# Fitting an antibody to a DUF3889 domain

How can a binder cover exposed hydrophobic side chains while accommodating the charges scattered among them? This site on the DUF3889 domain-containing protein of Peribacillus loiseleuriae mixes both across its strands and a neighbouring helix. The binder is an antibody Fv with a heavy and a light chain.

Target sequence: MLSGECFATKKTQEKYPNARIIDYLHIGRISGPQSSIEKFKLRLRDNRREFGVFINSEYNNETERVIKISYKETPN

Starting design: VH: QVQLQQSGPELVKPGVSVKISCKASGYSLGGYEWYWVKQRPGQGLEWIGWINTLFGLIKYNEKFKGKATLTADTSSSTASMQLSSLTSEDSAVYFCAREDSADMAYWGQGTSVTVSS VL: DIVLTQSPASLAVSLGQRATISCRASESLTVEGFDQLNWYQQKPGQPPKLLIYRASNLQSGIPARFSGSGSRTDFTLTINPVEADDVATYYCQQSKSSPITFGSGTKLEIK

The two are predicted to dock like this:
Amino acid sequence: MLSGECFATKKTQEKYPNARIIDYLHIGRISGPQSSIEKFKLRLRDNRREFGVFINSEYNNETERVIKISYKETPN
Amino acid sequence: QVQLQQSGPELVKPGVSVKISCKASGYSLGGYEWYWVKQRPGQGLEWIGWINTLFGLIKYNEKFKGKATLTADTSSSTASMQLSSLTSEDSAVYFCAREDSADMAYWGQGTSVTVSS
Amino acid sequence: DIVLTQSPASLAVSLGQRATISCRASESLTVEGFDQLNWYQQKPGQPPKLLIYRASNLQSGIPARFSGSGSRTDFTLTINPVEADDVATYYCQQSKSSPITFGSGTKLEIK
């Protein structure tokens, strides 16, 4: 879902305003009957560190509006 | 349905550079990653690199750093790959591809590059 | 680099029978519960065509006689039943980490 990707990118920039995105992986999608979750992994770099972040973007199947985004940092 | 049209075949002398273009047309709800793949005659597939136009990211297979340069123009829906300092080892068919859900879902027809003296 | 080992290198199958093609990865391709392994078909003079993505998902427009299974390091492409149009070379490909790599291919023939 492309709208979920663009929205996740924007929200990631808001959460990590001093970091640049230096790598990207679209992991996959969990499809549910009413909502689905697009899963991404970004690699970010700021002045002091380089780290990964897993992003889940849940959206409504019919409206395609994002319901929730979650973040989980990882060292690599 | 996305369609990718590549520029035509190239017959060139060693030492020159060529630029292969790949233009997308048709409806696409996304697809920000453009992949480039090399295939020598009768051989398998070798990933050259990708360019992600959403993030402005370019990743190269280390084997092709210095050989290939990837660019993209989102306003014209065109991606390009320049191959420099060509040798006979560069003679191959070169494919562009675009992602759909993080895979190479749409492929161009291929561009044959022949390097001969 | 992640090495993908395909077997067999070539396969001859009667029309209407099942073809099974194996791909083994040198490390797990699983990321957050998804296997980053795709399957492509390529006929001579044509670009590759995506058949299966993330190990088991059938690409839109691909006949249901194509299926993918497996996880982590061991993956299988199944064609059942085999039709004459399936004569081609089949490749697996991983997207887990750079460099993106392909298997060496399996050539399917009708006997």

All structures and outcomes here are computed predictions, untested by experiment. Numbering runs sequentially along each chain, without an antibody numbering scheme. Each trial is compared with the baseline, the best design so far.

## Trial 1

Problem: What does heavy Glu99Asp do in CDR-H3?

Solution: The prediction is essentially unchanged, and the baseline stays. Either acid lies near target Glu5, so shortening the side chain leaves the like charges together.

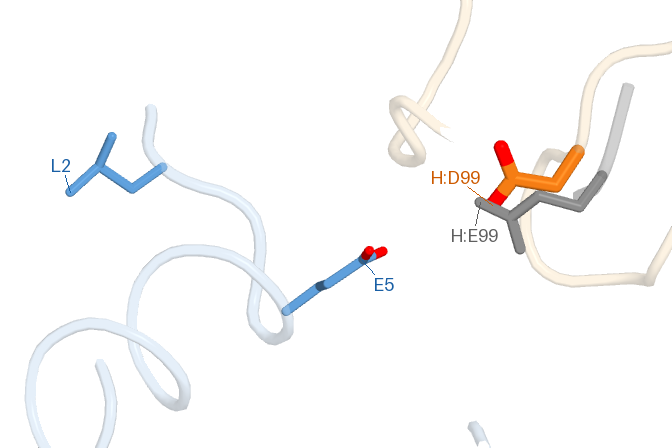
Heavy Glu99Asp beside target Leu2 and Glu5, with the old side chain gray, the new one orange and target residues blue. In every panel, a dashed line is a polar contact in that particular model; a bond that most other predictions lack is treated as absent in the text.

## Trial 2

Problem: How do heavy Leu29Ser in CDR-H1 and light Phe34Tyr in CDR-L1 fare?

Solution: The pair is predicted to bind worse and is dropped. Heavy position 29 only grazes the target either way. Light Tyr34 keeps the phenylalanine's contacts with target Ile27, Gly28 and Lys39 but loses Arg29 and Ile30. Reduced packing may matter, though neither mutation is isolated.

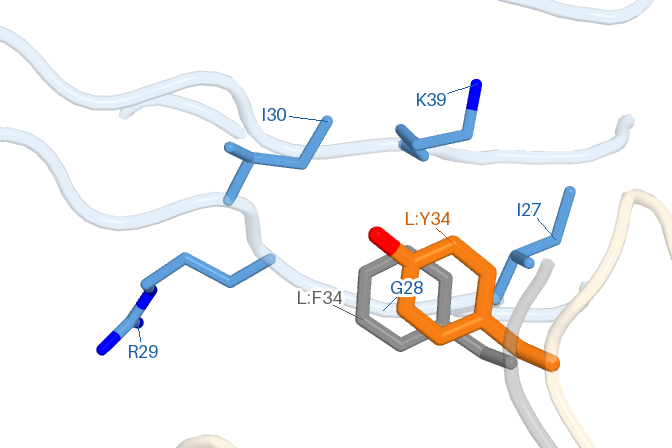
Light Phe34Tyr with target Ile27 through Ile30 and Lys39.

## Trial 3

Problem: What follows from heavy Glu33Ala, heavy Ala102Gly and light Val31Ile?

Solution: The modelled interface improves, and all three enter the baseline. Heavy Ala33 gives up packing against target Tyr24 but removes an acid from the vicinity of target Glu5. Heavy Gly102 brushes target His26, which gains a hydrogen bond from the heavy Ser101 backbone. Light Ile31 keeps target Ile27 and exchanges Leu25 for Phe54. Charge relief, loop flexibility or hydrophobic fit could each contribute.

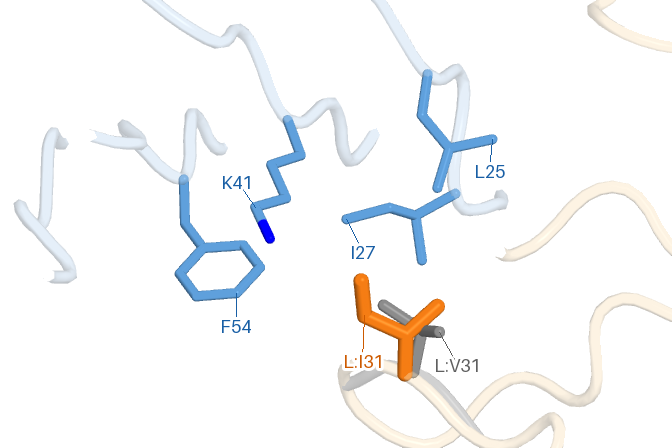
Light Val31Ile among target Leu25, Ile27, Lys41 and Phe54.

## Trial 4

Problem: What is the effect of heavy Phe55Thr in CDR-H2 with light Gln36Trp in CDR-L1?

Solution: By the model, this variant is far less likely to bind, and it is discarded. It cannot be placed reliably, so its contacts are unknown. In the baseline, heavy Phe55 rests against target Thr9, Ile21 and Tyr24, and light Gln36 hydrogen-bonds to the target Ile27 backbone. Threonine may cover too little, or tryptophan may crowd the strand.

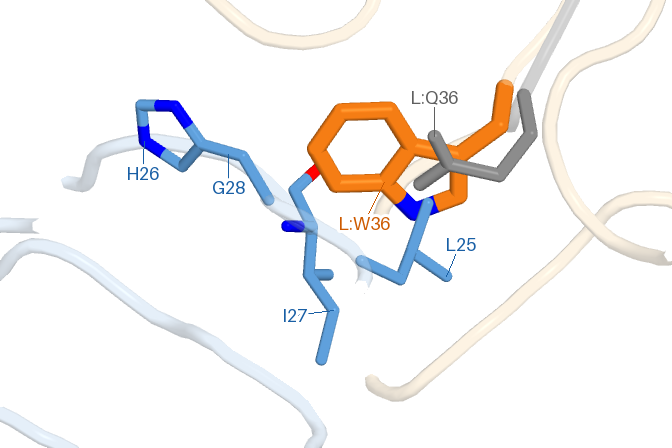
Light Gln36Trp, laid onto the baseline pose, with target Leu25 through Gly28.

## Trial 5

Problem: Where do heavy Asn52Tyr, heavy Leu54Met and light Ile31Phe leave the design?

Solution: It comes out far behind in the prediction, so the baseline holds. Heavy Tyr52 packs against target Tyr24, which asparagine only skims, while heavy Met54 keeps target Cys6 but loses Thr9. Light Phe31 adds target Leu25 and Lys41, yet neighbouring light Glu32 loses its salt bridge to target Lys39. The larger ring may disturb its loop.

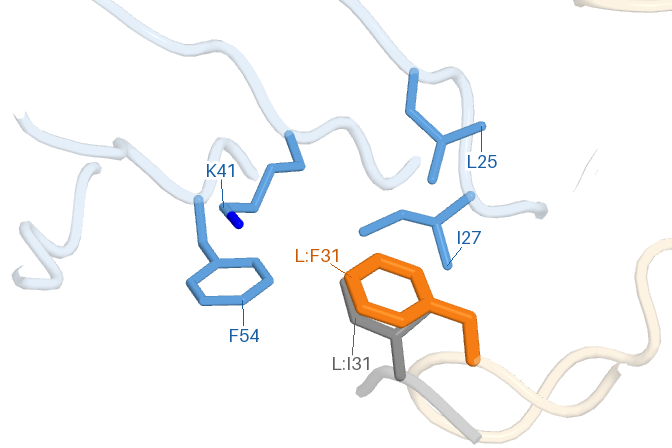
Light Ile31Phe with target Leu25, Ile27, Lys41 and Phe54.

## Trial 6

Problem: What happens when light Glu32Gln replaces an acid with an amide?

Solution: Predicted binding stays about level, and glutamate remains. Glutamine keeps the packing against target Ile27, Lys39 and Phe54, with a hydrogen bond to Lys39 replacing the salt bridge. A neutral polar partner seems sufficient here.

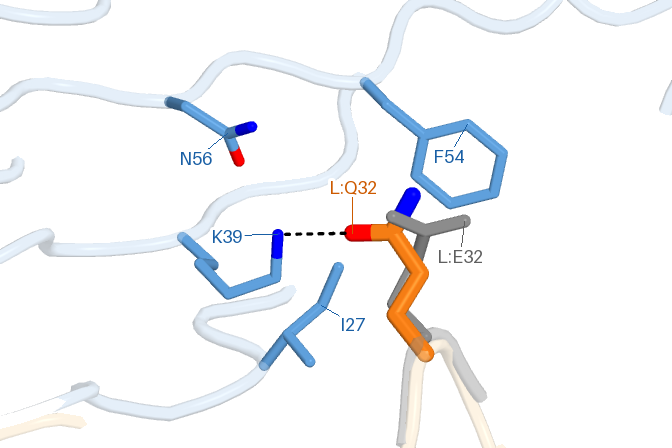
Light Glu32Gln near target Ile27, Lys39, Phe54 and Asn56.

## Trial 7

Problem: How does the design respond to heavy Leu54Phe, heavy Leu57Ala and light Ile31Phe?

Solution: The modelled interface deteriorates sharply, and none is kept. Heavy Phe54 meets target Cys6 and Thr9 as leucine does, but heavy Ala57 loses the packing against target Ile22 and Asp23. The binder shifts, and the wider reach of light Phe31 again accompanies loss of the bridge from light Glu32 to target Lys39. Both lost packing and added bulk are plausible causes.

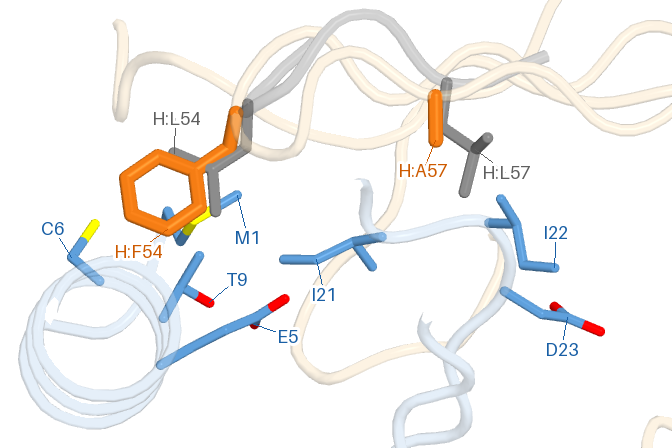
Heavy Leu54Phe and Leu57Ala with target Cys6, Thr9 and Ile21 through Asp23.

## Trial 8

Problem: What comes of pairing light Phe34Tyr with light Gln36Leu?

Solution: The pair is predicted to bind better and joins the baseline. Light Leu36 trades a hydrogen bond to the target backbone for packing against target Leu25 and Ile27, a natural hydrophobic match. Light Tyr34 holds target Ile27, Ile30 and Lys39 while releasing Gly28 and Arg29. Elsewhere, heavy Phe55 reaches target Leu42, heavy Glu99 hydrogen-bonds to target His26, and light Glu32 now pairs with target Lys72. The credit cannot be divided between the mutations.

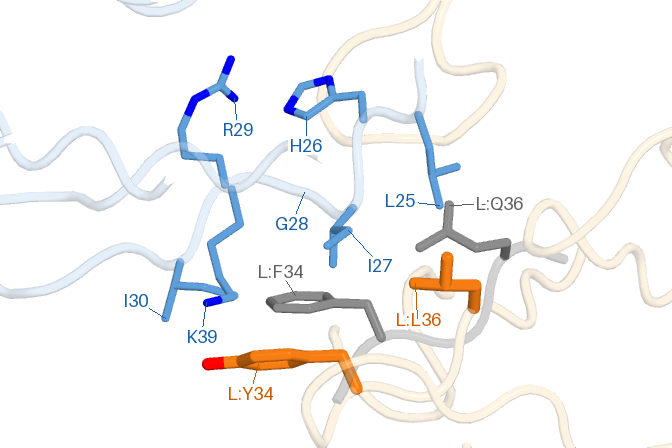
Light Phe34Tyr and Gln36Leu along target Leu25 through Ile30 and Lys39.

## Trial 9

Problem: How do heavy Leu54Gln, heavy Leu57Ile and light Glu32Leu compare with the baseline?

Solution: They come out behind in the prediction and are set aside. Heavy Gln54 keeps target Cys6 but loses Glu5, and heavy Ile57 swaps target Ile22 for Ile21. Light Leu32 still touches target Phe54 but cannot bridge to Lys72. Polarity may be misplaced at both heavy 54 and light 32.

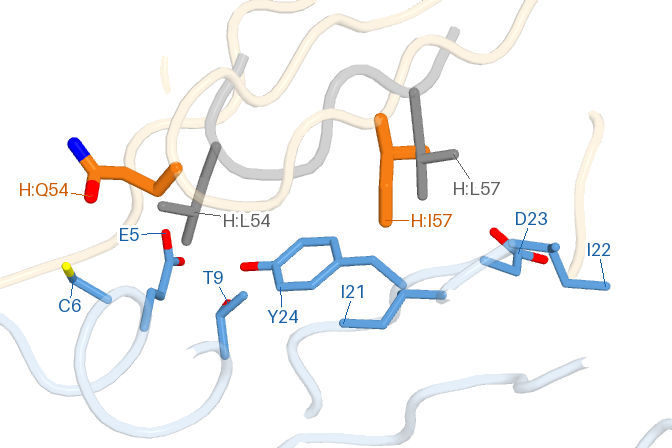
Heavy Leu54Gln and Leu57Ile beside target Glu5, Cys6 and Ile21 through Tyr24.

## Trial 10

Problem: What does light Ile31Phe do alone?

Solution: It is predicted to bind far worse, so isoleucine stays. The ring adds target Leu25 and Lys41 to the existing Ile27 and Phe54 contacts. However, light Leu36 loses target Ile27, light Glu32 loses target Lys72, and heavy Ser101 loses its hydrogen bond to the target Arg29 backbone. Phenylalanine apparently gains contact at the expense of other residues, which may also help explain trials 5 and 7.

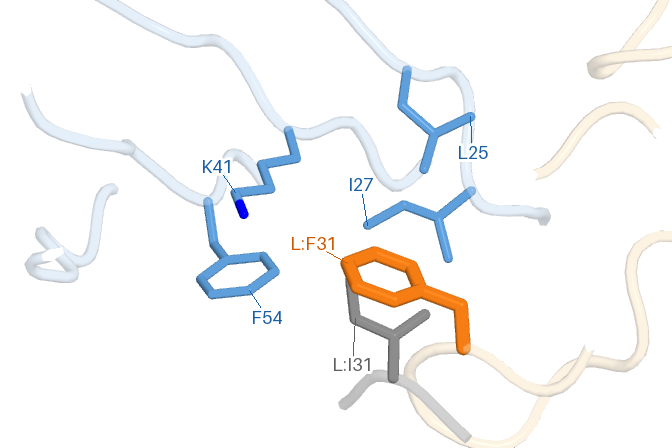
Light Ile31Phe amid target Leu25, Ile27, Lys41 and Phe54.

## Trial 11

Problem: What results from heavy Asn52Ile, light Glu32Leu and light Tyr34Phe?

Solution: Binding becomes far less likely, by the model, and the baseline stands. No dependable arrangement of the complex emerges. In the baseline, heavy Asn52 meets target Tyr24, light Glu32 pairs with target Lys72, and light Tyr34 lies against target Ile27, Ile30 and Lys39. Each mutation removes a polar group, perhaps too much for this mixed surface.

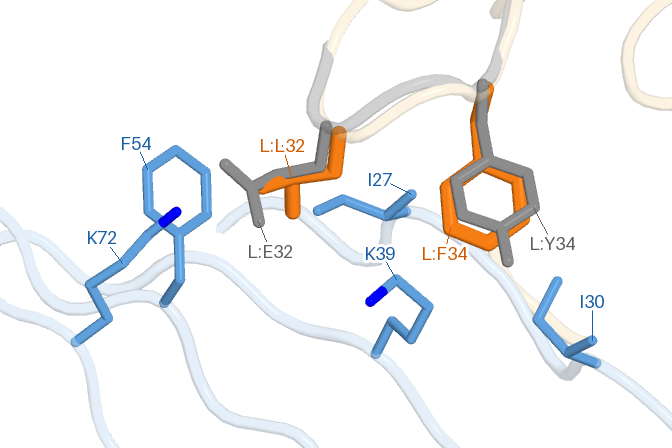
Light Tyr34Phe and Glu32Leu, laid onto the baseline pose, with target Ile27, Ile30, Lys39, Phe54 and Lys72.

## Trial 12

Problem: How do heavy Tyr32Arg in CDR-H1 and heavy Gly102Tyr in CDR-H3 perform?

Solution: The modelled interface deteriorates, and both are dropped. Heavy Arg32 replaces packing against target Glu5 with salt bridges to Glu5 and Glu38, but sits near positively charged target Arg29. Heavy Tyr102 grazes that arginine, and heavy Asp100 loses its bridge to it. Disruption around target Arg29 may outweigh the new charge pairs.

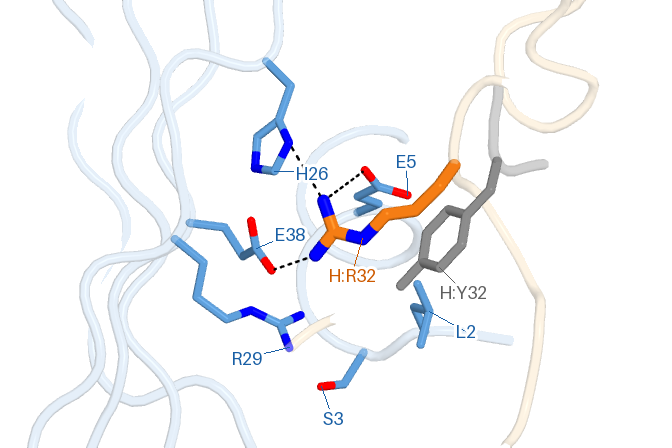
Heavy Tyr32Arg with target Glu5, His26, Arg29 and Glu38.

## Trial 13

Problem: What do heavy Leu57Met, heavy Gly102Leu and light Glu32Trp do together?

Solution: The variant falls far behind in the prediction and is not kept. Its placement is too uncertain for contacts to explain the result. In the baseline, heavy Leu57 lies against target Ile22 and Asp23, heavy Gly102 skims target His26, and light Glu32 meets target Phe54 and Lys72. Crowding or lost polarity is possible.

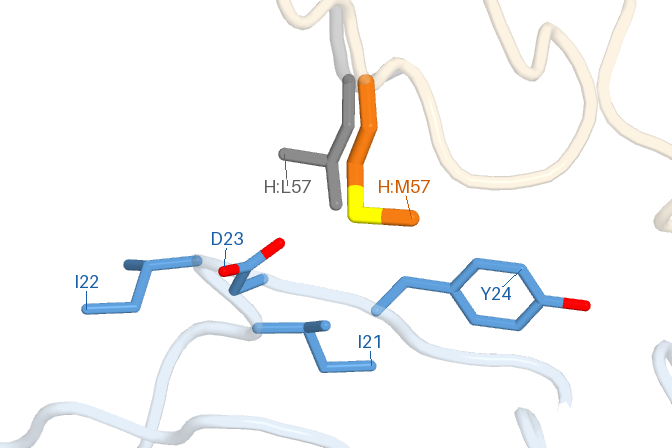
Heavy Leu57Met, laid onto the baseline pose, beside target Ile21 through Tyr24.

## Trial 14

Problem: What is the effect of heavy Lys59Thr in CDR-H2?

Solution: The prediction hardly moves, and lysine stays. Threonine loses the salt bridge to target Asp23, while heavy Trp50 gains packing against target Tyr24. Either the bridge contributes little, as is common near solvent, or the new packing compensates.

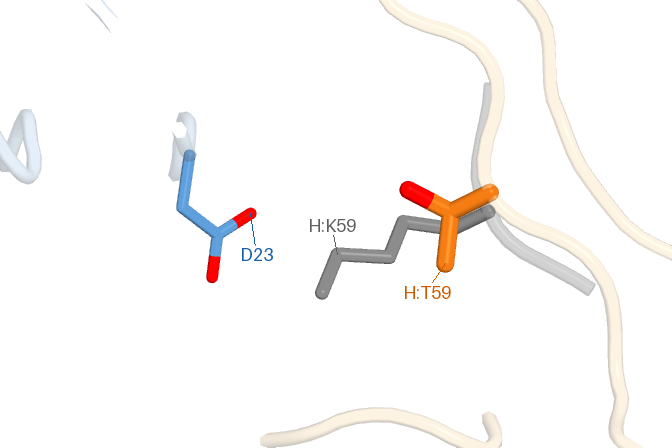
Heavy Lys59Thr and target Asp23.

## Trial 15

Problem: How does heavy Tyr32Gly fare?

Solution: It comes out ahead in the prediction and becomes the baseline. The ring's packing against target Glu5 gives way to a hydrogen bond from the glycine backbone. Heavy Asn52 gains hydrogen bonds to target Glu5 and Tyr24, and heavy Trp50 settles against that tyrosine. Removing the ring plausibly lets the target's acid reach polar partners.

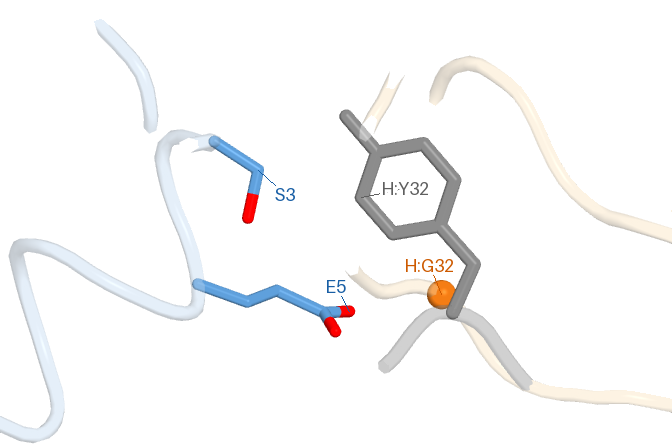
Heavy Tyr32Gly beside target Ser3 and Glu5.

## Trial 16

Problem: What happens with light Glu32Ile and, in CDR-L2, light Arg54Asn?

Solution: The pair is predicted to bind far worse and is discarded. Light Ile32 adds packing against target Ile27 but forfeits the Lys72 bridge. Light Asn54 hydrogen-bonds to the target backbone at Ile27, whereas arginine reaches Arg29. Heavy Asn52 also loses its bond to target Glu5. Extra hydrophobic contact seems a poor exchange for these polar links.

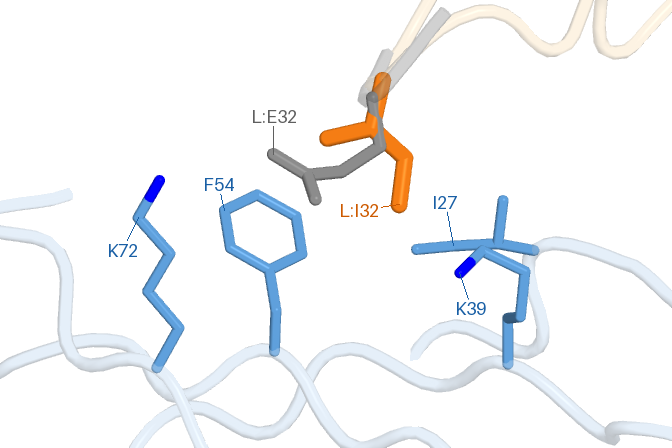
Light Glu32Ile with target Ile27, Lys39, Phe54 and Lys72.

## Trial 17

Problem: Where do heavy Gly31Ile and light Tyr34Trp leave the design?

Solution: It is less likely to bind, by the model, so the baseline remains. Light Trp34 spreads onto target Gly28 and Arg29, while heavy position 31 shifts its faint contact from target Glu5 to Leu2. Heavy Asn52 loses its hydrogen bonds to target Glu5 and Tyr24, and heavy Trp50 leaves that tyrosine. Those losses may explain the result, though either mutation could cause them.

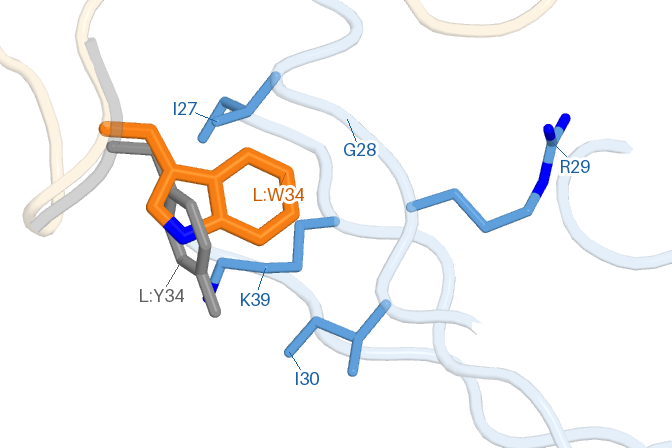
Light Tyr34Trp against target Ile27 through Ile30 and Lys39.

## The resulting design

The best design comes from trial 15. It carries heavy Tyr32Gly, Glu33Ala and Ala102Gly with light Val31Ile, Phe34Tyr and Gln36Leu. It is predicted to bind far better than the start, with a confidently modelled interface.

Final design: VH: QVQLQQSGPELVKPGVSVKISCKASGYSLGGGAWYWVKQRPGQGLEWIGWINTLFGLIKYNEKFKGKATLTADTSSSTASMQLSSLTSEDSAVYFCAREDSGDMAYWGQGTSVTVSS VL: DIVLTQSPASLAVSLGQRATISCRASESLTIEGYDLLNWYQQKPGQPPKLLIYRASNLQSGIPARFSGSGSRTDFTLTINPVEADDVATYYCQQSKSSPITFGSGTKLEIK

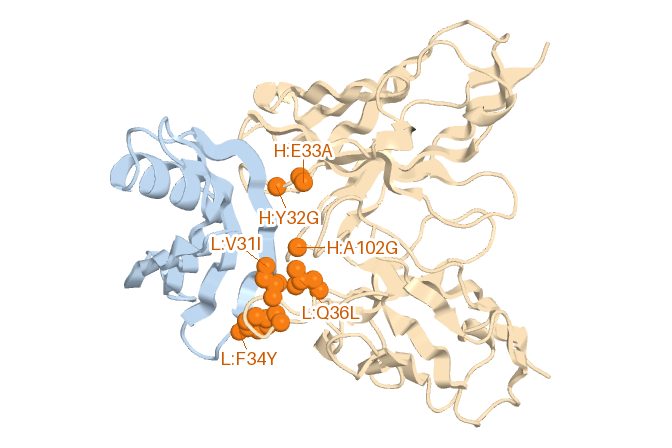
The whole final complex, with the target pale blue, the binder pale orange and side chains that differ from the start as orange spheres.

## What this target wants

On the heavy chain, the predictions favor hydrophobic Leu54, Phe55 and Leu57 over the target helix and the strand from Ile21 to Tyr24, though these positions change only in combinations. Near target Glu5 they favor room and hydrogen bonds, supplied by heavy Gly32 and Asn52. Small residues at heavy 33 and 102 belong to a favored combination, and CDR-H3 offers polar partners to target His26 and Arg29.

On the light chain, they favor aliphatic Ile31 and Leu36 with aromatic Tyr34 around target Ile27. Light 32 appears to suit a polar side chain that can reach a target lysine, and light Arg54 reaches the target backbone.

The clearest thing to avoid is phenylalanine at light 31. Combinations with a hydrophobic residue at light 32 or bulk at heavy 102 also consistently fall behind in the predictions. The salt bridge from heavy Lys59 appears dispensable, and a new contact is best judged together with the contacts it displaces.